# Designing a minibinder for a TIGR01741 family protein

The target is a TIGR01741 family protein from Bacillales.

Target sequence: MFELELNKIYQNITQKINDTIPVEWDIFYFNAEIYNQEGGVLFFFNTPDRSDEYIYSHDIPDVFNVSEKEYDKTYDELFHLSVELQEIFIKNNQEPWYSFDMIVTSEGKLKIHYGYTKWYQSTFGPNDRVDYFEYKYLGKKPSNENERRKFEEMKEYEEQNKS

Starting binder sequence: SRYRFPEIETLINMAVQVANARKRLERAEADGEASEEEVREAREHLEAIEALANARGEGEYLANLREQLRINAVPVPD

Computed backbone of the complex, before any changes:
């Protein structure tokens, strides 16, 4: 069944992220962007003792003194799992998403969002898209008027693709 | 057509919850400044989650997921 195939991938991604975070976590927010088998993955997580602070996955080597080579291996594995997830959509005659958000709590609760916005065709670069993810999910506020306008433009661009 | 994730709470396999809870105990045991109470609480937390995981098999998890999708009348993508 289509949903059961998807759920298997959700479990595998969650397991990999848990293995990658070297401390107890309370919630993580995972994102994959994939177009033509190219793109990237990232996640943010907090801990029970600092619930208002999120750690960016790419900072794990520096924050926890973990090998960059080991983190890069994890990154590649998460990306391959995300590609596999997208291929399940294609196999089942579903429109493939371009972005995928997965939110998981330490109690094992899961929320998923599939996005069809063509960020790769936009004027918004990878750093803008990470900032926008933090704005949408992590309570990030615009640091100045230019950033506020940019987030509004990104929101409008995203709304054009929700049809 | 576009698939939309149903507005239901989906559960993650208990193995992850056990592994995550174990991190707290391992850190407390390695920390020379952790109190006996902190270590005891971390151990009790882990043991409770392990007991739940032992009572629930992976097959029961999948059966529960299928039932949640059926009860909530999950839309079939076109």
């Amino acid at each position: 069944m289509f949903e059961l195939e998807l759920n298997k991938i959700y479990q595998n991604i969650t397991q990999k992220i848990n293995d990658t975070i070297p401390v107890e976590w309370d919630i993580f927010y995972f994102n994959a962007e994939i177009y033509n088998q190219e793109g990237g993955v990232l996640f943010f997580f907090n801990t029970p003792d600092r619930s208002d602070e999120y750690i960016y996955s790419h900072d794990i080597p520096d924050v926890f003194n973990v090998s960059e080579k080991e983190y890069d291996k994890t990154y590649d594995e998460l990306f391959h799992l995300s590609v596999e997830l997208q291929e399940i959509f294609i196999k089942n005659n579903q429109e493939p998403w371009y972005s995928f958000d997965m939110i998981v709590t330490s109690e094992g609760k899961l929320k998923i969002h599939y996005g069809y916005t063509k960020w790769y065709q936009s004027t918004f670069g990878p750093n803008d898209r990470v900032d926008y993810f933090e704005y949408k999910y992590l309570g990030k506020k615009p640091s100045n008027e230019n950033e506020r306008r940019k987030f509004e433009e990104m929101k409008e661009y995203e709304e054009q693709n929700k049809s | 057509s576009r698939y939309r994730f149903p507005e239901i709470e989906t559960l993650i396999n208990m193995a992850v919850q056990v592994a995550n809870a174990r991190k707290r105990l391992e850190r407390a045991e390695a920390d020379g400044e952790a109190s006996e109470e902190e270590v005891r609480e971390a151990r009790e937390h882990l043991e409770a989650i392990e007991a739940l995981a032992n009572a629930r098999g992976e097959g029961e998890y999948l059966a529960n997921l299928r039932e949640q999708l059926r009860i909530n009348a999950v839309p079939v993508p076109d």

Every structure and outcome here comes from computation, not from measurement in the laboratory.

## The first helix and the N-terminal segment

The first design, Glu9Lys/Lys23Trp in the binder, is predicted to bind far more weakly than the start. Binder Lys23 originally hydrogen-bonds to the backbone of target Asn18, Ile21 and Val23, and to the Asn18 side chain, while binder Glu9 only grazes target Lys109. With both replaced, the binder has no reliable placement. Tryptophan cannot donate several hydrogen bonds as lysine does, a plausible cause, although the charge reversal at position 9 may also contribute.

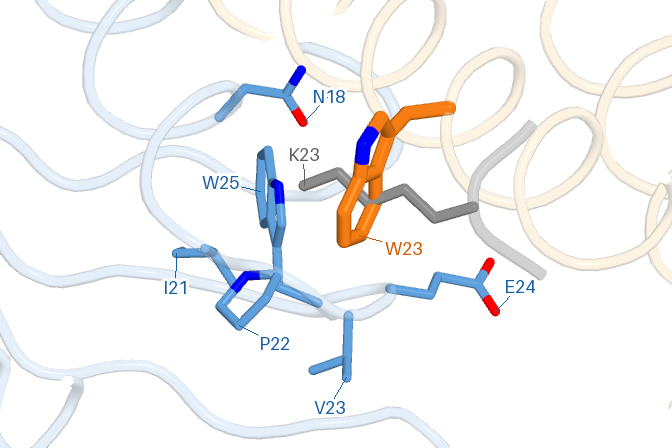
Lys23Trp overlaid on the earlier pose, with the old side chain in gray, the new one in orange and target residues, including Asn18, Ile21 and Val23, in blue. Only one of the repeated predictions is pictured each time, with dashes for its possible hydrogen bonds; the text counts only contacts that most of the models share.

Ile8Met/Lys23Arg, also made from the start, gives a large predicted loss. Binder Ile8 begins with only a slight contact to target Leu110, and the new complex is too uncertain to read. Arginine keeps the charge at position 23, but its broad, flat tip may fit poorly among the backbone oxygens around lysine's compact amine. The methionine could share the blame.

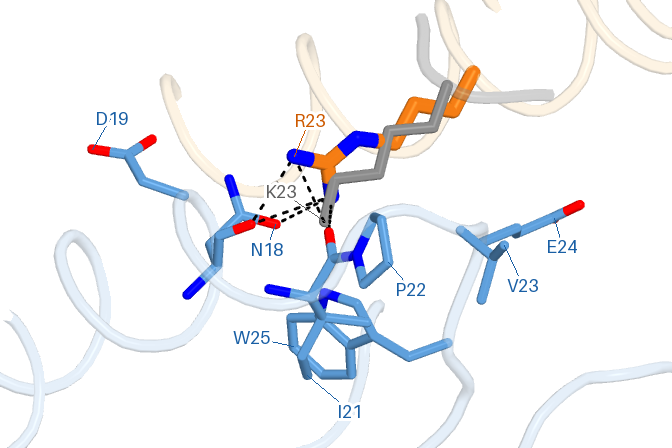
Lys23Arg beside target Asn18, Ile21, Val23 and Glu24.

Arg2Ile leaves predicted binding essentially unchanged. In the binder's N-terminal loop, Arg2 forms a salt bridge with target Glu95, lies against Tyr116 and hydrogen-bonds to the Asn161 backbone. Isoleucine retains only a packing contact with Glu95, but binder Arg4 takes over the other partners. Binder Phe5 gains a backbone hydrogen bond to target Tyr116, while binder Ser1 and Tyr61 lose hydrogen bonds. The loop seems able to compensate, and the start remains the best design so far.

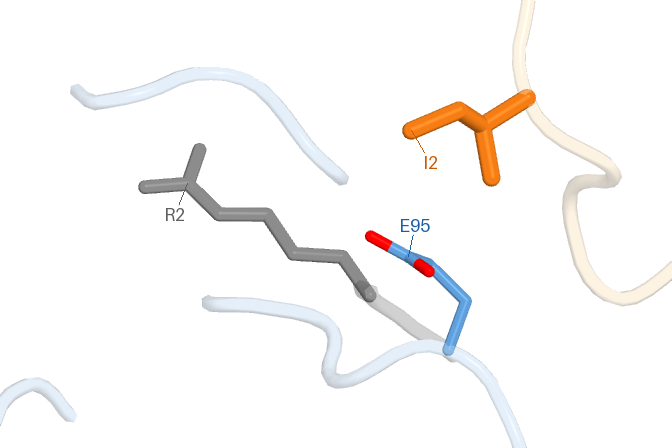
Arg2Ile near target Glu95, with the old binder overlaid on the new pose.

Phe5Tyr/Lys23Arg is expected to reduce affinity sharply. Binder Phe5 originally rests against target Tyr10 and Ile112, where an added hydroxyl could be awkward to bury, but no dependable pose emerges to check this. A second loss involving Arg23 strengthens the suspicion that charge alone is insufficient there, without isolating that substitution.

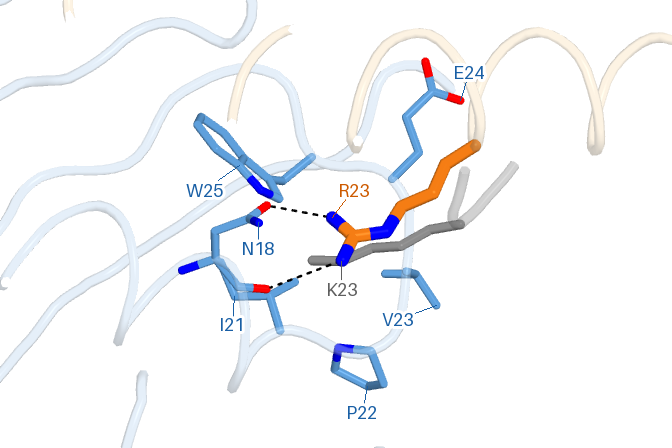
Lys23Arg with target Asn18 and the stretch from Ile21 to Trp25.

Ala15Pro/Val16Gln underperforms the start in silico. In the binder's first helix, Ala15 has no steady target contact, whereas Val16 nestles against target Thr14, Gln15 and Asn18. Gln16 keeps only Asn18, Pro15 brushes target Gln15, and the pose shifts, with rearranged N-terminal contacts. The longer, polar glutamine may fit less snugly, or proline may alter the start of the helix.

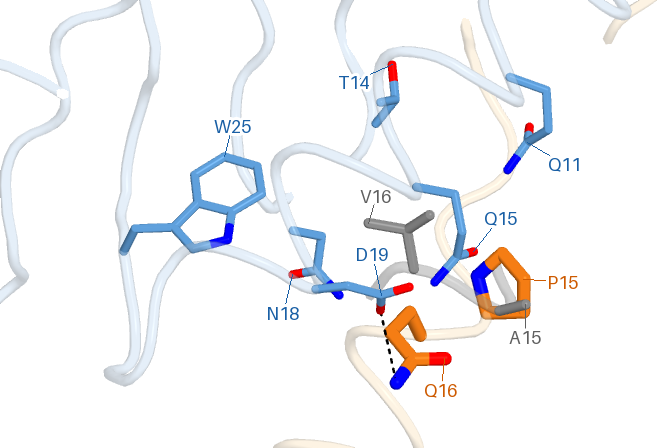
Ala15Pro/Val16Gln facing target Thr14, Gln15 and Asn18.

A large predicted loss follows from Arg2Lys/Glu9Lys. The binder cannot be placed with confidence, so the fate of its salt bridge to target Glu95 is unknown. Since position 2 tolerates isoleucine, suspicion leans toward binder Lys9, which could repel target Lys109, though neither lysine is tested alone.

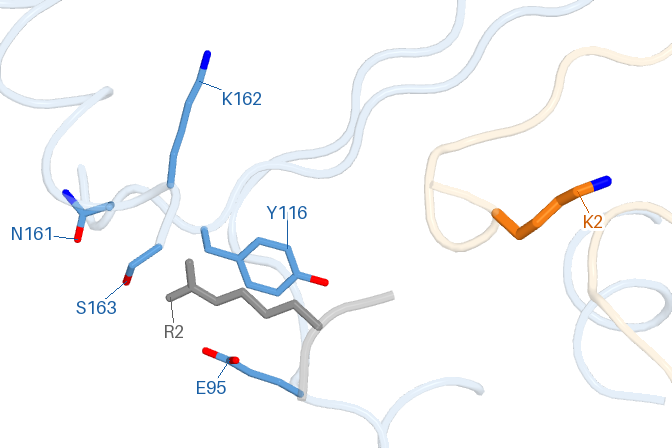
Arg2Lys overlaid on the earlier pose, near target Glu95, Tyr116 and Asn161.

## Contacts along the target's helices and loops

Tyr3Arg/Val16Arg is predicted to diminish binding greatly. In the starting design, binder Tyr3 sits among target Phe2, Glu3, Leu6, Phe89 and Tyr114, a largely nonpolar cluster. The variant yields no trustworthy complex. Placing long, charged side chains both there and at the compact Val16 contact probably disrupts packing, but their effects cannot be separated.

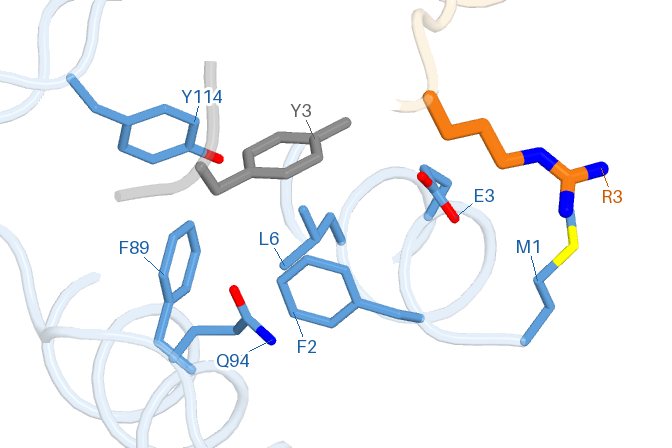
Tyr3Arg overlaid on the earlier pose, among target Phe2, Leu6, Phe89 and Tyr114.

With Thr10Lys/Leu65Ile, the binder is predicted to bind much more weakly. Its strand residue Thr10 pairs backbone to backbone with target Leu110 and packs against it, while Leu65 in its third helix touches target Asn7. The new arrangement is unresolved. Branching next to the backbone generally suits strands better than helices, and this pair removes it from a strand while adding it to a helix, so either change could be costly.

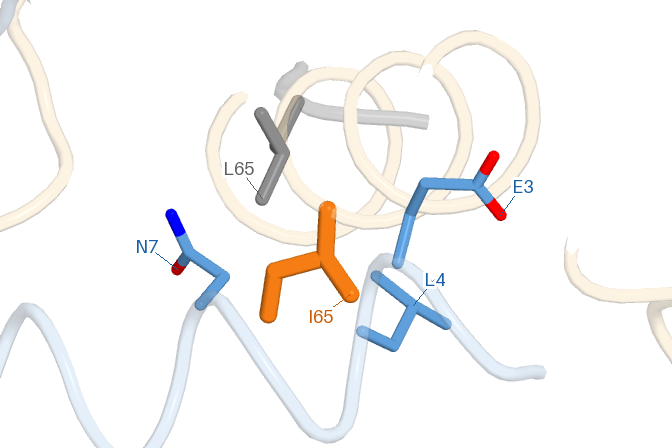
Leu65Ile overlaid on the earlier pose, beside target Glu3, Leu4 and Asn7.

Ser1Ala/Arg24Lys underperforms by a wide margin in silico. Binder Ser1 initially makes a backbone hydrogen bond with target Glu95, and binder Arg24 forms a salt bridge with target Glu24. Alanine and lysine could in principle preserve both, yet no convincing pose results. The contacts do not explain a loss this large.

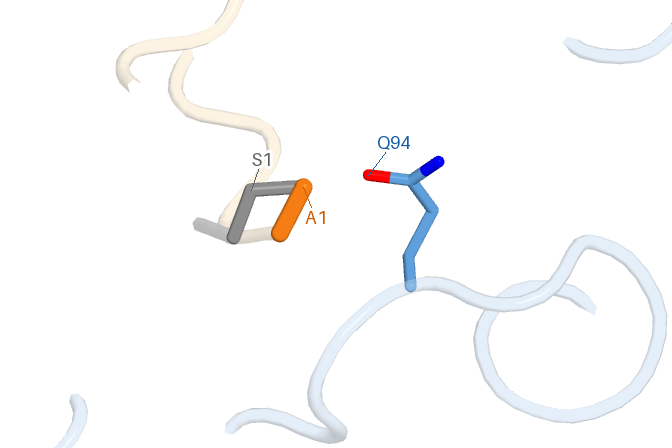
Ser1Ala next to target Gln94.

Tyr3Ile/Gln17Asp is expected to reduce affinity. Binder residue 3 leaves its aromatic cluster, instead touching target Gln94 and bonding to the Glu95 backbone. Binder Gln17 lies against target Glu107 and Gly108, whereas Asp17 merely skims Ser106. Lost aromatic packing and a negative charge near Glu107 are both plausible costs, despite a new contact between binder Val16 and target Trp25.

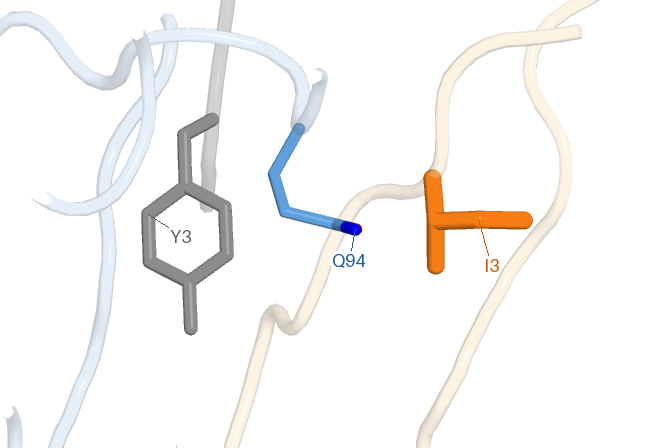
Tyr3Ile near target Gln94, with the old binder overlaid on the new pose.

Val16Leu on its own produces a large predicted loss. Valine's fit against target Thr14, Gln15 and Asn18 gives way to a complex with no settled geometry. Because leucine is also hydrophobic, size and shape are the likely issue. That reading fits the losses involving glutamine and arginine, both also longer than valine.

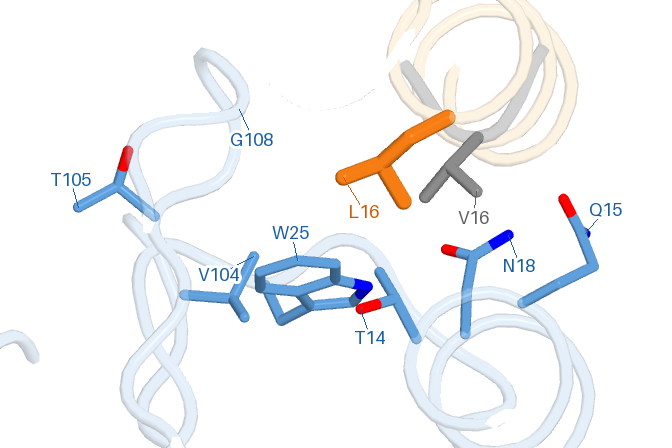
Val16Leu amid target Thr14, Gln15, Asn18 and Trp25.

## The binder's strand and its flanking loops

Glu9Met/Thr10Lys is predicted to diminish binding severely. These strand residues originally meet target Lys109 and Leu110, respectively, and their new contacts cannot be assigned reliably. Both designs containing Lys10 fare poorly, consistent with threonine supporting the strand pairing, but each carries another substitution.

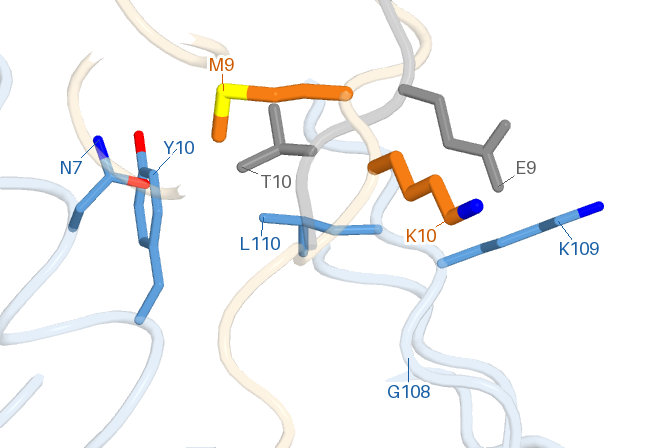
Glu9Met/Thr10Lys alongside target Tyr10, Lys109 and Leu110.

For Phe5Tyr/Asn20Asp, the outcome is a large predicted loss, leaving the start as the best design so far. Asn20, in the binder's first helix, hydrogen-bonds to both the backbone and side chain of target Trp25 and touches target Glu24. Aspartate lacks the amide donor and would bring negative charge near that glutamate. Without a credible new pose, however, a poor fit of binder Tyr5 against target Tyr10 and Ile112 also remains possible.

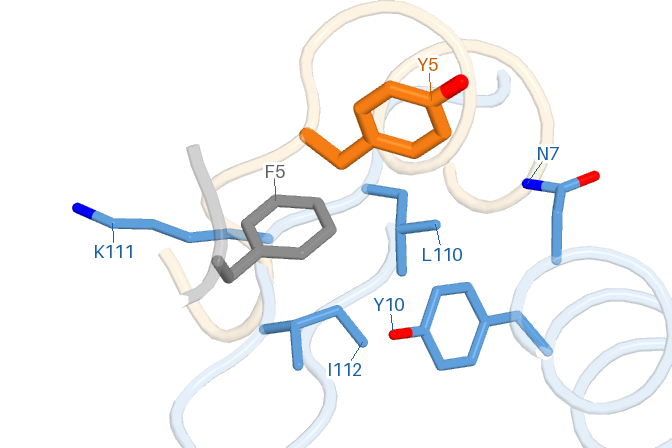
Phe5Tyr overlaid on the earlier pose, by target Tyr10 and Ile112.

Ile12Ser gives a large predicted gain and becomes the best design so far. In the loop after the binder's strand, Ile12 contacts target Thr14, Val104, Gly108 and Leu110. Serine keeps the packing and backbone hydrogen bond with Gly108, gives up the rest and hydrogen-bonds to target Gln11, which may help. Binder Arg4 also replaces Arg2 at target Tyr116 and Asn161, but that exchange occurs in Ala15Pro/Val16Gln too, so it is no guarantee of a gain.

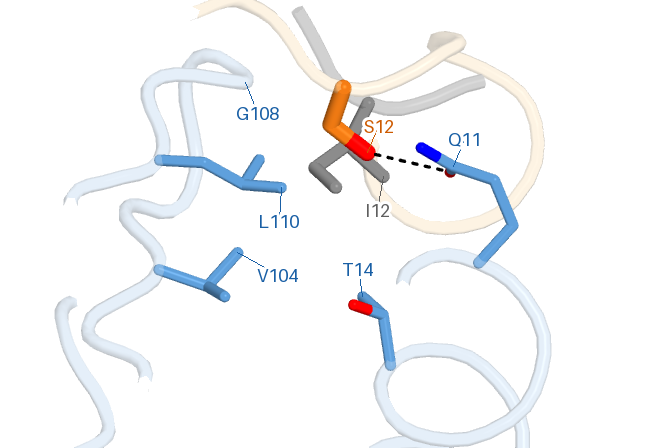
Ile12Ser among target Gln11, Thr14, Val104, Gly108 and Leu110.

Pro6Asp/Ser12Ile, made from the Ser12 design, is expected to enhance affinity further and is carried forward. Binder Pro6 scarcely reaches target Ile112 and Tyr114, whereas Asp6 makes a backbone-to-backbone hydrogen bond with Tyr114. Proline lacks a backbone NH and restricts the chain, so its removal may let the strand pairing extend. The restored binder Ile12 keeps the Gly108 bond, loses the hydrogen bond to target Gln11 and now packs against target Tyr10, Gln11 and Gly108. The backbone of binder Tyr3 also gains bonds to target Gln94 and Glu95.

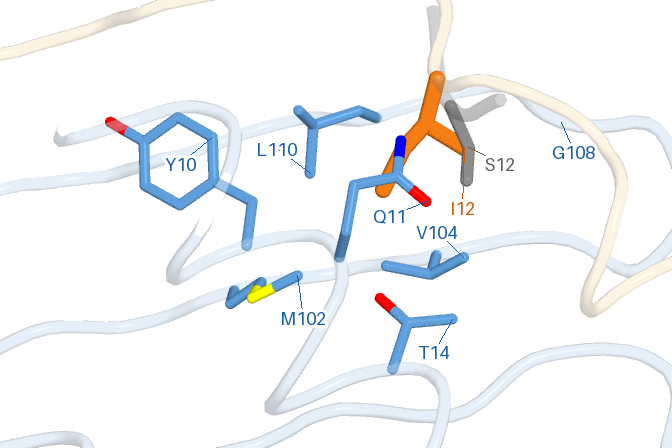
Ser12Ile beside target Tyr10, Gln11 and Gly108.

## The whole interface

The best design overall is: SRYRFDEIETLINMAVQVANARKRLERAEADGEASEEEVREAREHLEAIEALANARGEGEYLANLREQLRINAVPVPD

Because position 12 returns to isoleucine, this binder differs from the start only by Pro6Asp. That substitution therefore accounts for its large predicted gain over the start, and its interface is modelled with confidence. Ser12 combined with Asp6 remains untested.

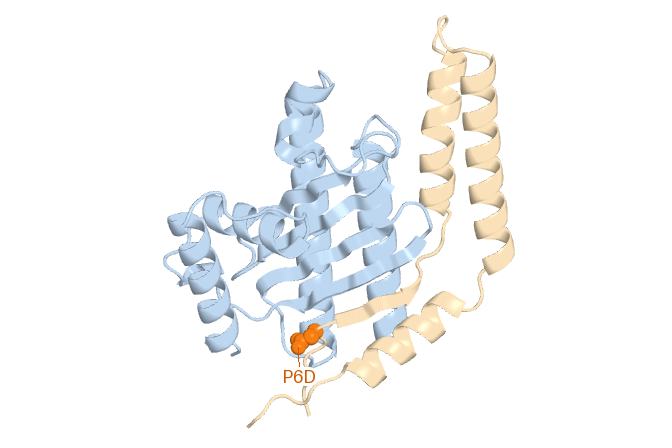
The final complex, with the target in pale blue, the binder in pale orange and the side chain changed by Pro6Asp as orange spheres.

The predictions favor a binder whose backbone pairs along the target's strand, with binder positions 6, 8, 10 and 12 bonding to target Tyr114, Ile112, Leu110 and Gly108. Aspartate is preferred to proline at position 6, probably for its backbone more than its charge. Threonine suits position 10, and position 12 accommodates serine or isoleucine, depending on context. The target's Phe2, Phe89 and Tyr114 cluster appears to want an aromatic ring, supplied by binder Tyr3 at the start and Phe5 at the end.

On the binder's first helix, the predictions favor a compact valine at 16, where even leucine is best avoided. They also support keeping the amide of Asn20, the amine of Lys23 and the Arg24 salt bridge, and avoiding lysine at 9 or 10 and tyrosine at 5, although these lessons rest on paired substitutions and are less certain.